Swaps in an antibody Fv modelled against a Halorussus DUF7344 domain-containing protein

The target is a DUF7344 domain-containing protein from Halorussus, possibly a single domain of it: MSNTDSDAEMYEWNGGPNLGTMNDSTLNQAFDLLRNQRRRYVLKTLHTEPETVFSVDKIADNVLTHDPEAGDRDSVLVDLHHKILPRLADESIIDFDARTGTVRYRGGELVDDLLVTLTE

The starting Fv has a heavy chain (HC) and a light chain (LC), each numbered sequentially: VH: QVQLEQSGAEVKKPGSSVKVSCKASGPSVLVYFISWVRQAPGQGLEWMGRIYLLDGTANYAQKFQGRVTFTADKSTATSYMELRSLKSEDTAVYYCARLRPKDGSTIMDVWGLGTTVTVSS VL: DIVMTQSPLSLPVIPGEPASISCRSSQSLLLSDGDNLLDWYLQKPGQSPQLLIYLASNRASGVPDRFSGSGSGTDFTLTISRVEAEDVGVYYCLQNLDGASATFGGGTKLEIK

Computed backbone of the complex, before any changes:
Amino acid sequence: MSNTDSDAEMYEWNGGPNLGTMNDSTLNQAFDLLRNQRRRYVLKTLHTEPETVFSVDKIADNVLTHDPEAGDRDSVLVDLHHKILPRLADESIIDFDARTGTVRYRGGELVDDLLVTLTE
Amino acid sequence: QVQLEQSGAEVKKPGSSVKVSCKASGPSVLVYFISWVRQAPGQGLEWMGRIYLLDGTANYAQKFQGRVTFTADKSTATSYMELRSLKSEDTAVYYCARLRPKDGSTIMDVWGLGTTVTVSS
Amino acid sequence: DIVMTQSPLSLPVIPGEPASISCRSSQSLLLSDGDNLLDWYLQKPGQSPQLLIYLASNRASGVPDRFSGSGSGTDFTLTISRVEAEDVGVYYCLQNLDGASATFGGGTKLEIK
Repeated sequence: MSNTDSDAEMYEWNGGPNLGTMNDSTLNQAFDLLRNQRRRYVLKTLHTEPETVFSVDKIADNVLTHDPEAGDRDSVLVDLHHKILPRLADESIIDFDARTGTVRYRGGELVDDLLVTLTE
Repeated sequence: QVQLEQSGAEVKKPGSSVKVSCKASGPSVLVYFISWVRQAPGQGLEWMGRIYLLDGTANYAQKFQGRVTFTADKSTATSYMELRSLKSEDTAVYYCARLRPKDGSTIMDVWGLGTTVTVSS
Repeated sequence: DIVMTQSPLSLPVIPGEPASISCRSSQSLLLSDGDNLLDWYLQKPGQSPQLLIYLASNRASGVPDRFSGSGSGTDFTLTISRVEAEDVGVYYCLQNLDGASATFGGGTKLEIK
């Protein structure tokens, strides 16, 4: 923390890239999350679309529209259910209910930092 | 920390249009939305819509659909709100606010100081 | 559109005493996971609005713990356990059930007797 020795003080963001303020553990999480192209499209969808609750079907449609290497719909659905969404849930970015195929986007500071990285 | 700087007060005639600016500064501003909210004298707050600064994608409240246009200039992190065919009831303070996800909600946690638009003949 | 109704319109309070402000929505704001998409804002005299409470009961950063939110579904309450002079202003609830459509309540003016 650049300017605090107390839990009561607010953290402030300086003008540089968010990656410059991450510790090594958080930086490693960011790199791991960012290296999967489909996960990047999913993060963008969750952040920018107005829905409060997403269906996996809606997320799959966005992947099929925007990822030139998507493959067919069934393979995207399998990938979302077994790889992409569980990983985002592990990071507490989403709540994922696999039985109903629904996603609740929680957001968070890690996601904000990742999105800054993707825009640069 | 994020700050929102709005353009100065405007006096307009009925039938004209107005364009208010909101410049975001601070870390990570391009990944957030700008929400536009107005408040007529002595009245409550009225949500007008939102715009994503990075790509200009906008959503409008039903009441304003067709009369308002939001635009964004990502190189300056500035949103613009243009309200057309002005009437006296459009006299209000127009606020911009940073709109972002938090814990599964979307919140307006940083506000501009407001821009007073007066519509009179 | 979801209609948000606040009461009372004006609430005079003696400093040190509690205050309660009601907000009702025309539709349930409760999601299946138990969250309620209802926020509270305060506009102090001459100032821009500021966020107080989100998700019905979560205090925003820096908001004193004398402010609390409660309620679920269509019926919500903002409570100030001991009103201070700096709390004067107009309180607004906001539903944001859909991120592209939000509605403020009409406001409740808190003032010192």

All structures and binding outcomes here are computed predictions, not measurements.

The first candidate carries HC Y32F, in CDR-H1, where the tyrosine rests against target D112 and hydrogen-bonds to it. The swap has essentially no effect on predicted binding, and the starting design remains the current lead. Without the hydroxyl, HC F32 only grazes D112, which suggests that this hydrogen bond contributes little.

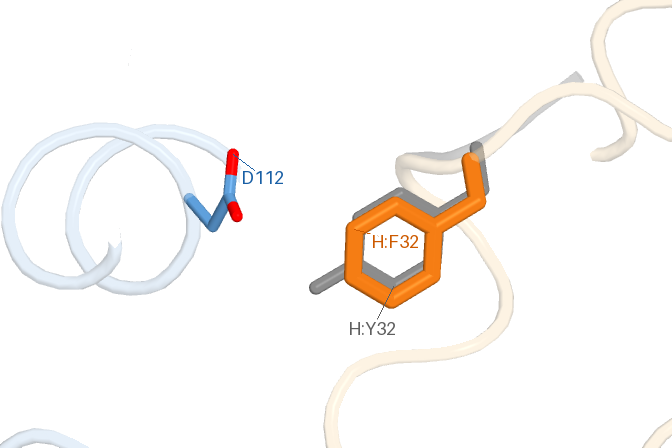
HC Y32F beside target D112, with the old side chain in gray, the new one in orange and target residues in blue. The close-ups each come from a single predicted structure, whose polar contacts are dashed; a bond that most other predictions lack is treated as absent in the text.

The next candidate is HC V31L + LC G99E. HC V31, in CDR-H1, makes a backbone hydrogen bond to target H47 and sits against target L115 and V116, while LC G99, in CDR-L3, pairs backbone to backbone with target P50. Predicted affinity falls sharply, and the pair is dropped. No reliable bound structure emerges. Both swaps enlarge a residue lying close to the target, so crowding at either site is plausible.

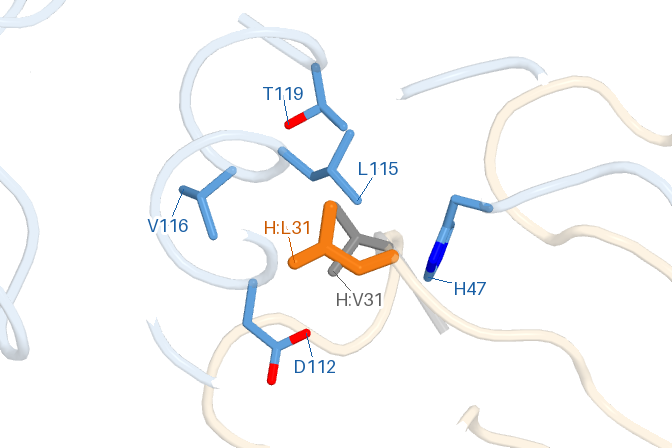
HC V31L with target H47, D112, L115, V116 and T119.

HC P27V replaces a CDR-H1 proline that has no persistent contact with the target. The computed effect is negligible, and the swap is not kept. Valine makes no lasting contact either, and the loop apparently does not need proline's rigidity here.

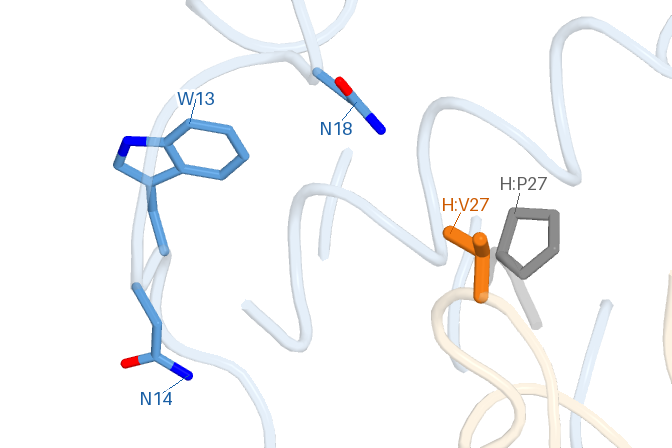
HC P27V with target W13, N14 and N18.

HC P101Y changes a CDR-H3 proline that lies against target H47 and Y105. Per the model, the swap probably enhances recognition, and this candidate becomes the current lead. The tyrosine keeps both contacts and adds a hydrogen bond to the H47 backbone, while HC Y32 loses its hold on target D112. A longer side chain with a polar tip may make better use of this surface than the compact proline ring.

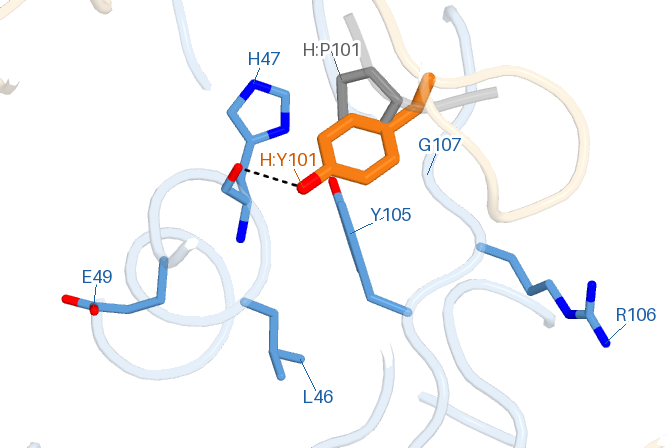
HC P101Y with target L46, H47, E49, Y105, R106 and G107.

HC L54I + LC L55W alters a CDR-H2 leucine resting on target T119 and a CDR-L2 leucine that skims target R104. The model suggests that the pair severely hinders recognition, so the current lead stands. HC I54 still meets T119, and LC W55 only brushes target R104 and R106. These small contact changes do not explain the loss, and neither swap can be singled out.

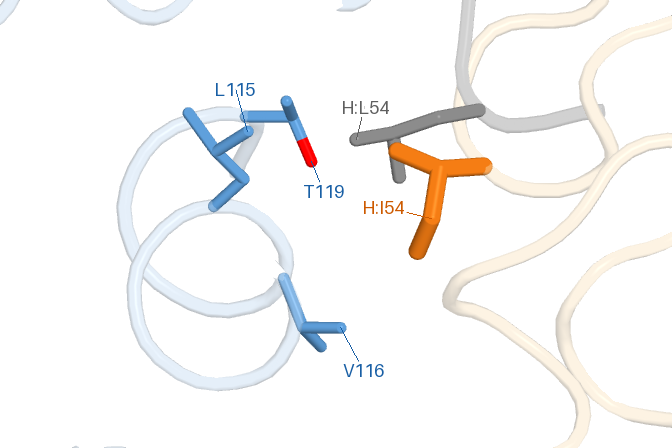
HC L54I with target L115, V116 and T119.

LC L31Q replaces a CDR-L1 leucine that leans on target R104. Its predicted consequence for complex formation is a large loss, and it is set aside. The glutamine hydrogen-bonds to target T52 but gives up the packing on R104. An arginine offers a nonpolar stem as well as a charge, and covering that stem with leucine appears to be worth more than the new polar contact.

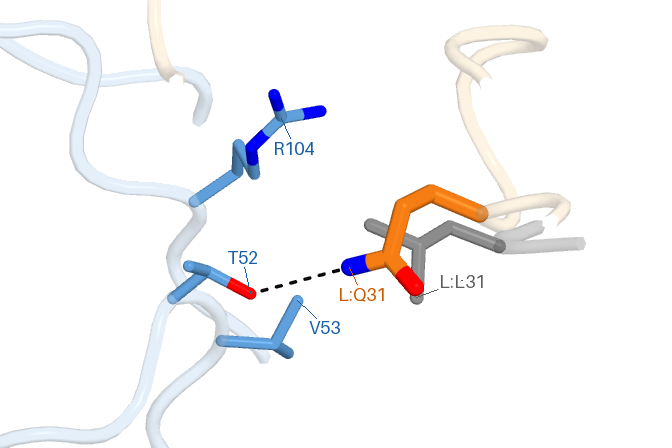
LC L31Q with target T52, V53 and R104.

In HC S28N + HC R50T, the CDR-H1 serine has only slight contact with target V116, and the CDR-H2 arginine hydrogen-bonds to the backbone of target T48. Together the swaps greatly impair predicted binding and are not adopted. The model finds no dependable placement for the Fv. Threonine is probably too short to reach T48 as arginine does, although this candidate alone cannot separate the two swaps.

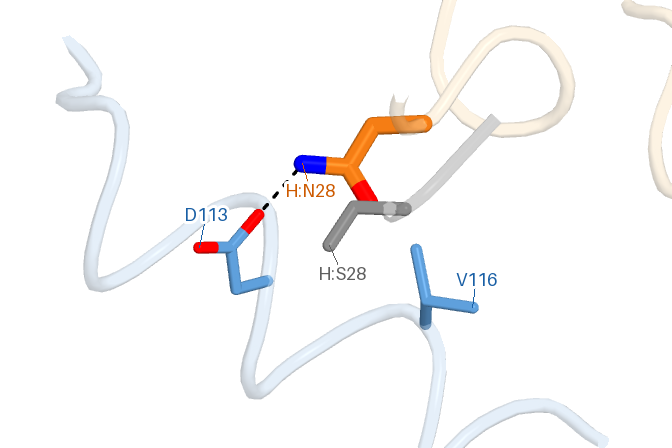
HC S28N with target D113 and V116.

HC S28N + HC L54A combines the same serine swap, beside target V116, with shortening of the leucine on target T119. Predicted affinity rises, and this candidate becomes the current lead. HC N28 hydrogen-bonds to target D113 and settles against V116. HC A54 still touches T119, and framework residue HC K74 gains a hydrogen bond to the T119 backbone. Asparagine's longer reach and a closer approach allowed by alanine may both help, but their shares are unknown. Because HC S28N is tolerated here, HC R50T is the likelier cause of the preceding loss.

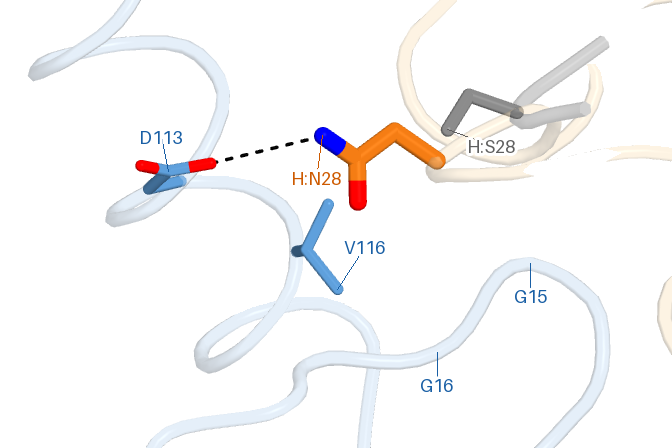
HC S28N with target G15, G16, D113 and V116.

LC G99F puts an aromatic ring on the glycine whose backbone bonds to that of target P50. The computed effect is strongly detrimental, and the glycine stays. LC F99 lies against P50, but the backbone hydrogen bond disappears and LC A100 loses its own contact with P50. HC F33 picks up target H47, evidently without compensating. The bulky ring probably displaces CDR-L3 from its close fit against the target loop.

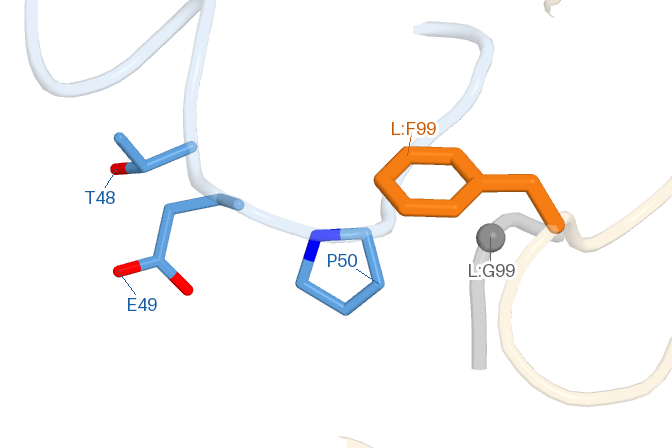
LC G99F with target T48, E49 and P50.

HC V29I lengthens a CDR-H1 valine that makes no regular contact with the target. Per the model, recognition probably remains intact, and the current lead is retained. Isoleucine does not engage the target either, so the extra carbon seems to have little to act on.

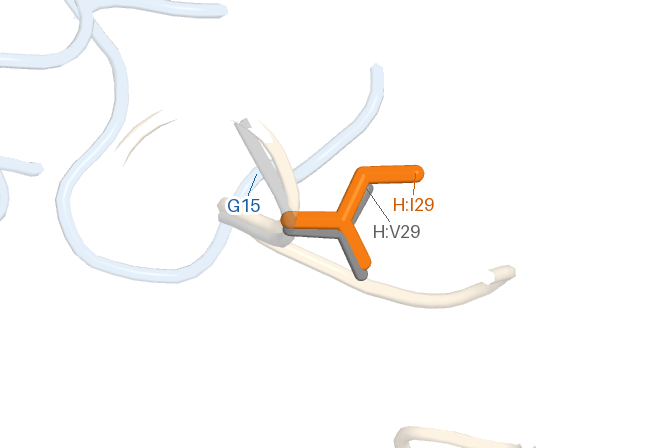
HC V29I with target G15.

HC D55N neutralizes a CDR-H2 aspartate that forms a salt bridge with target K44. The model suggests that this hinders recognition, and the swap is discarded. The asparagine keeps no stable contact. Since the two side chains are nearly the same size and shape, the negative charge is the likely source of the aspartate's advantage.

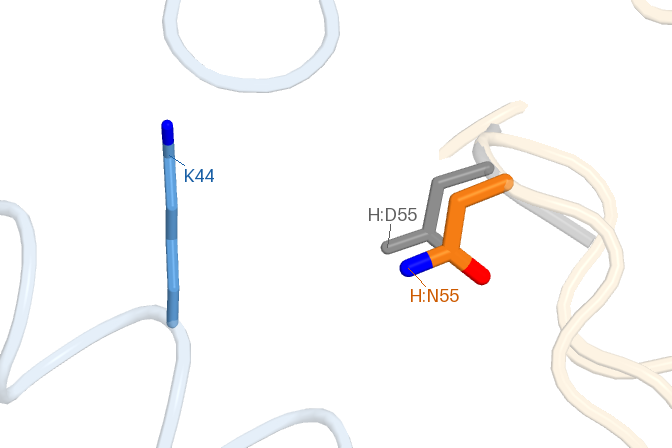
HC D55N with target K44.

HC Y32F + HC F33M + HC Y52F changes three aromatic residues. In the current lead, HC Y32 grazes target D112, HC F33 in CDR-H1 rests on target T48, and HC Y52 in CDR-H2 covers target H47 and T48. The predicted result is a large loss in complex formation, and none is kept. HC F32 has no lasting contact, HC M33 leaves T48 and only brushes H47, and HC F52 retains both partners. HC Y101 also loses its hydrogen bond to the H47 backbone. HC Y32F alone was neutral in the starting design, so suspicion falls on the other two, especially the loss of the flat ring against T48.

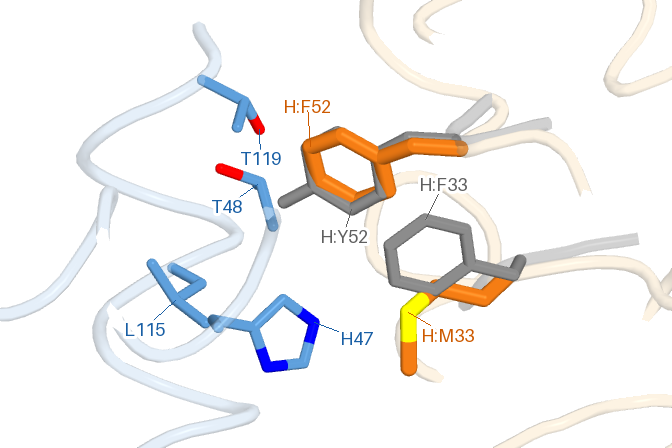
HC Y52F and HC F33M with target H47, T48, L115 and T119.

The next candidate is HC V31H + HC F33M + LC L31T. HC V31 bonds through its backbone to target H47 and now nestles against target D112, L115 and V116. HC F33 contacts target T48, and LC L31 contacts target V53 and R104. The combination severely impairs predicted binding and is dropped. No trustworthy complex is obtained. Three nonpolar contact residues change at once, each at a position altered in an earlier large loss, so any of them could be responsible.

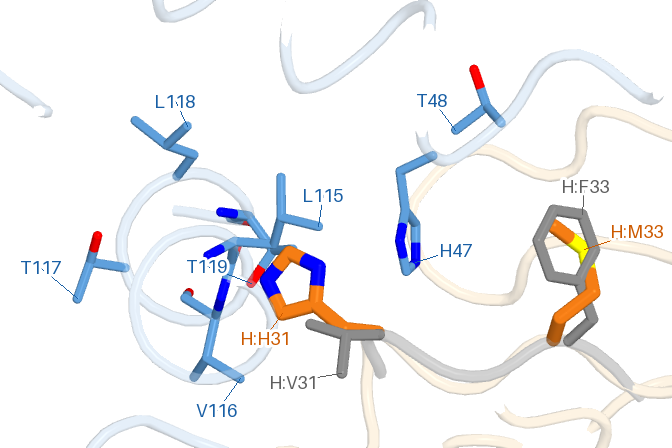
HC V31H and HC F33M, laid onto the earlier design's pose, with target H47, T48 and L115 through T119.

HC L99M + LC D98N + LC A102L changes one CDR-H3 and two CDR-L3 residues. Only LC D98 touches the target with any regularity, lightly, at P50 and T52. Predicted affinity rises, and all three swaps pass into the current lead. LC N98 packs against P50, while HC M99 and LC L102 make no sustained contact, and HC Y101 loses its hydrogen bond and packing with target H47. Removing a negative charge near the target loop bearing E49 and E51 may help, as may internal repacking of the Fv. The contacts do not settle which swap matters.

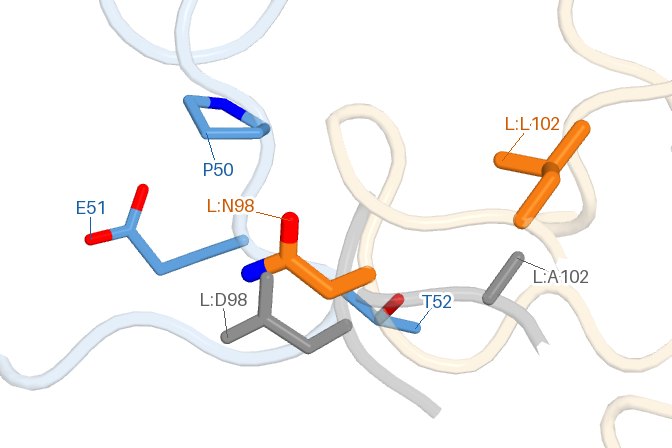
LC D98N and LC A102L with target P50, E51 and T52.

HC V31K + HC G104Q + LC L55D involves the valine held among target H47, D112, L115 and V116, a CDR-H3 glycine whose backbone bonds to target R104 and R106, and the leucine skimming R104. The computed effect is highly detrimental, and the current lead is unchanged. The bound arrangement is too uncertain to assign contacts. Lysine may fit poorly on the largely nonpolar patch, and glutamine may disturb the glycine's close backbone approach, but no swap is isolated.

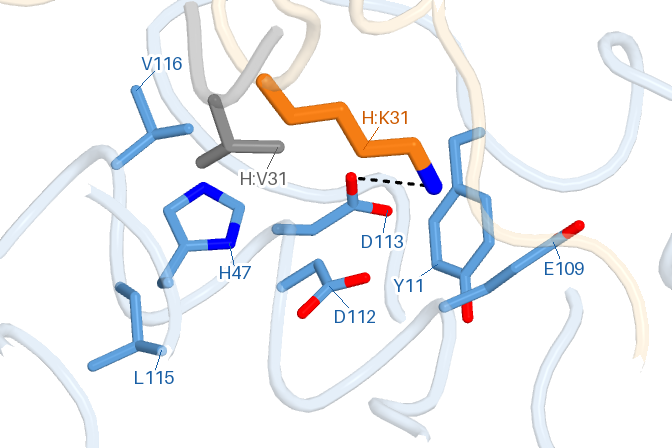
HC V31K with target Y11, H47, E109, D112, D113, L115 and V116.

HC P27F + HC R50W replaces a proline now in marginal contact with target G15 and the arginine that bonds to the target T48 backbone and lies against target P50. Per the model, the pair probably weakens recognition greatly, and it is not carried forward. Again there is no reliable bound structure. The HC P27 position tolerated valine, whereas both candidates lacking HC R50 fare badly. This points to the arginine, though a phenylalanine at HC position 27 could also interfere.

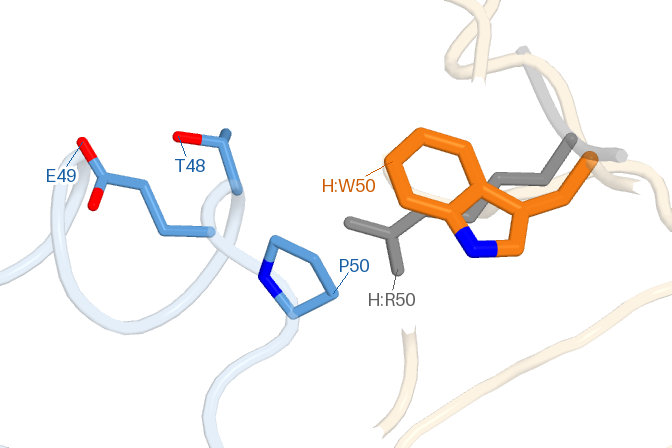
HC R50W with target T48, E49 and P50.

HC Y101K + LC G99S changes the tyrosine resting on target Y105 and the glycine paired with the target P50 backbone. The model suggests little effect on recognition, so the current lead stays. HC K101 lies along target Y105 and G107, while LC S99 keeps the backbone pairing and adds another hydrogen bond to the P50 backbone. HC R100 gains a salt bridge to target D112, but HC V31 loses contact with D112 and HC D55 loses its bridge to target K44. Gains and losses may cancel. Lysine's long stem appears able to stand in for the ring, and serine seems small enough to preserve the CDR-L3 fit.

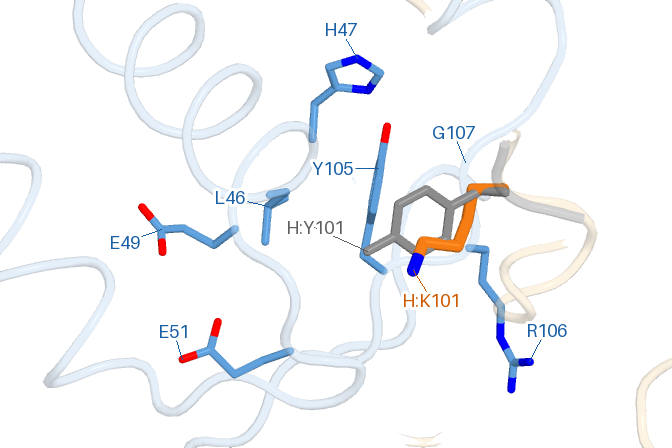
HC Y101K with target L46, H47, E49, E51, Y105, R106 and G107.

The best design overall carries HC S28N + HC L54A + HC L99M + HC P101Y + LC D98N + LC A102L. It is predicted to bind far better than the starting Fv, with a confidently modelled interface.

Its sequence is: VH: QVQLEQSGAEVKKPGSSVKVSCKASGPNVLVYFISWVRQAPGQGLEWMGRIYLADGTANYAQKFQGRVTFTADKSTATSYMELRSLKSEDTAVYYCARMRYKDGSTIMDVWGLGTTVTVSS VL: DIVMTQSPLSLPVIPGEPASISCRSSQSLLLSDGDNLLDWYLQKPGQSPQLLIYLASNRASGVPDRFSGSGSGTDFTLTISRVEAEDVGVYYCLQNLNGASLTFGGGTKLEIK

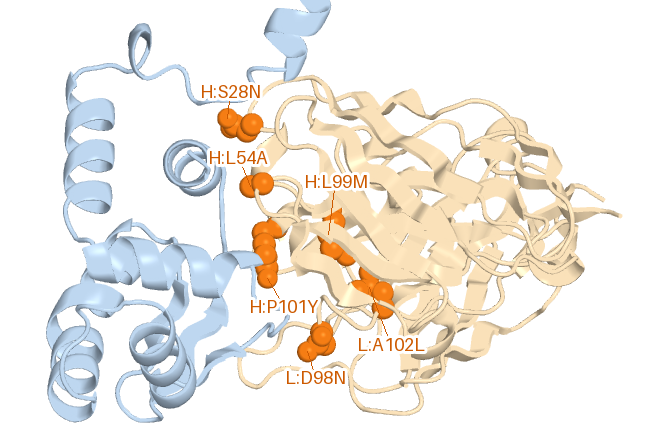
The whole final complex, with the target in pale blue, the Fv in pale orange and side chains that differ from the start as orange spheres.

Against the target's helical surfaces, the predictions favor a compact nonpolar HC V31 on L115 and V116, aromatic HC F33 and HC Y52 around H47 and T48, and HC R50 reaching the T48 backbone. They also favor an amide at HC N28 facing target D113 and a small HC A54 beside target T119. These preferences come from combined swaps, whereas a single swap supports the acidic HC D55 opposite target K44.

Around target R104 to R106, the predictions favor nonpolar LC L31 and a long side chain at HC position 101, tyrosine or possibly lysine. The backbone bonds of HC D103 and HC G104 and the salt bridges from LC D33 and LC D35 to target R104 and R106 persist in the best design, though none is tested alone. At target P50, the modelled preference is for glycine or possibly serine at LC position 99, with neutral LC N98 alongside. The predictions weigh against bulk at LC position 99, a polar replacement for LC L31 and loss of the HC D55 charge, and less certainly against enlarging HC V31 or replacing HC F33 or HC R50.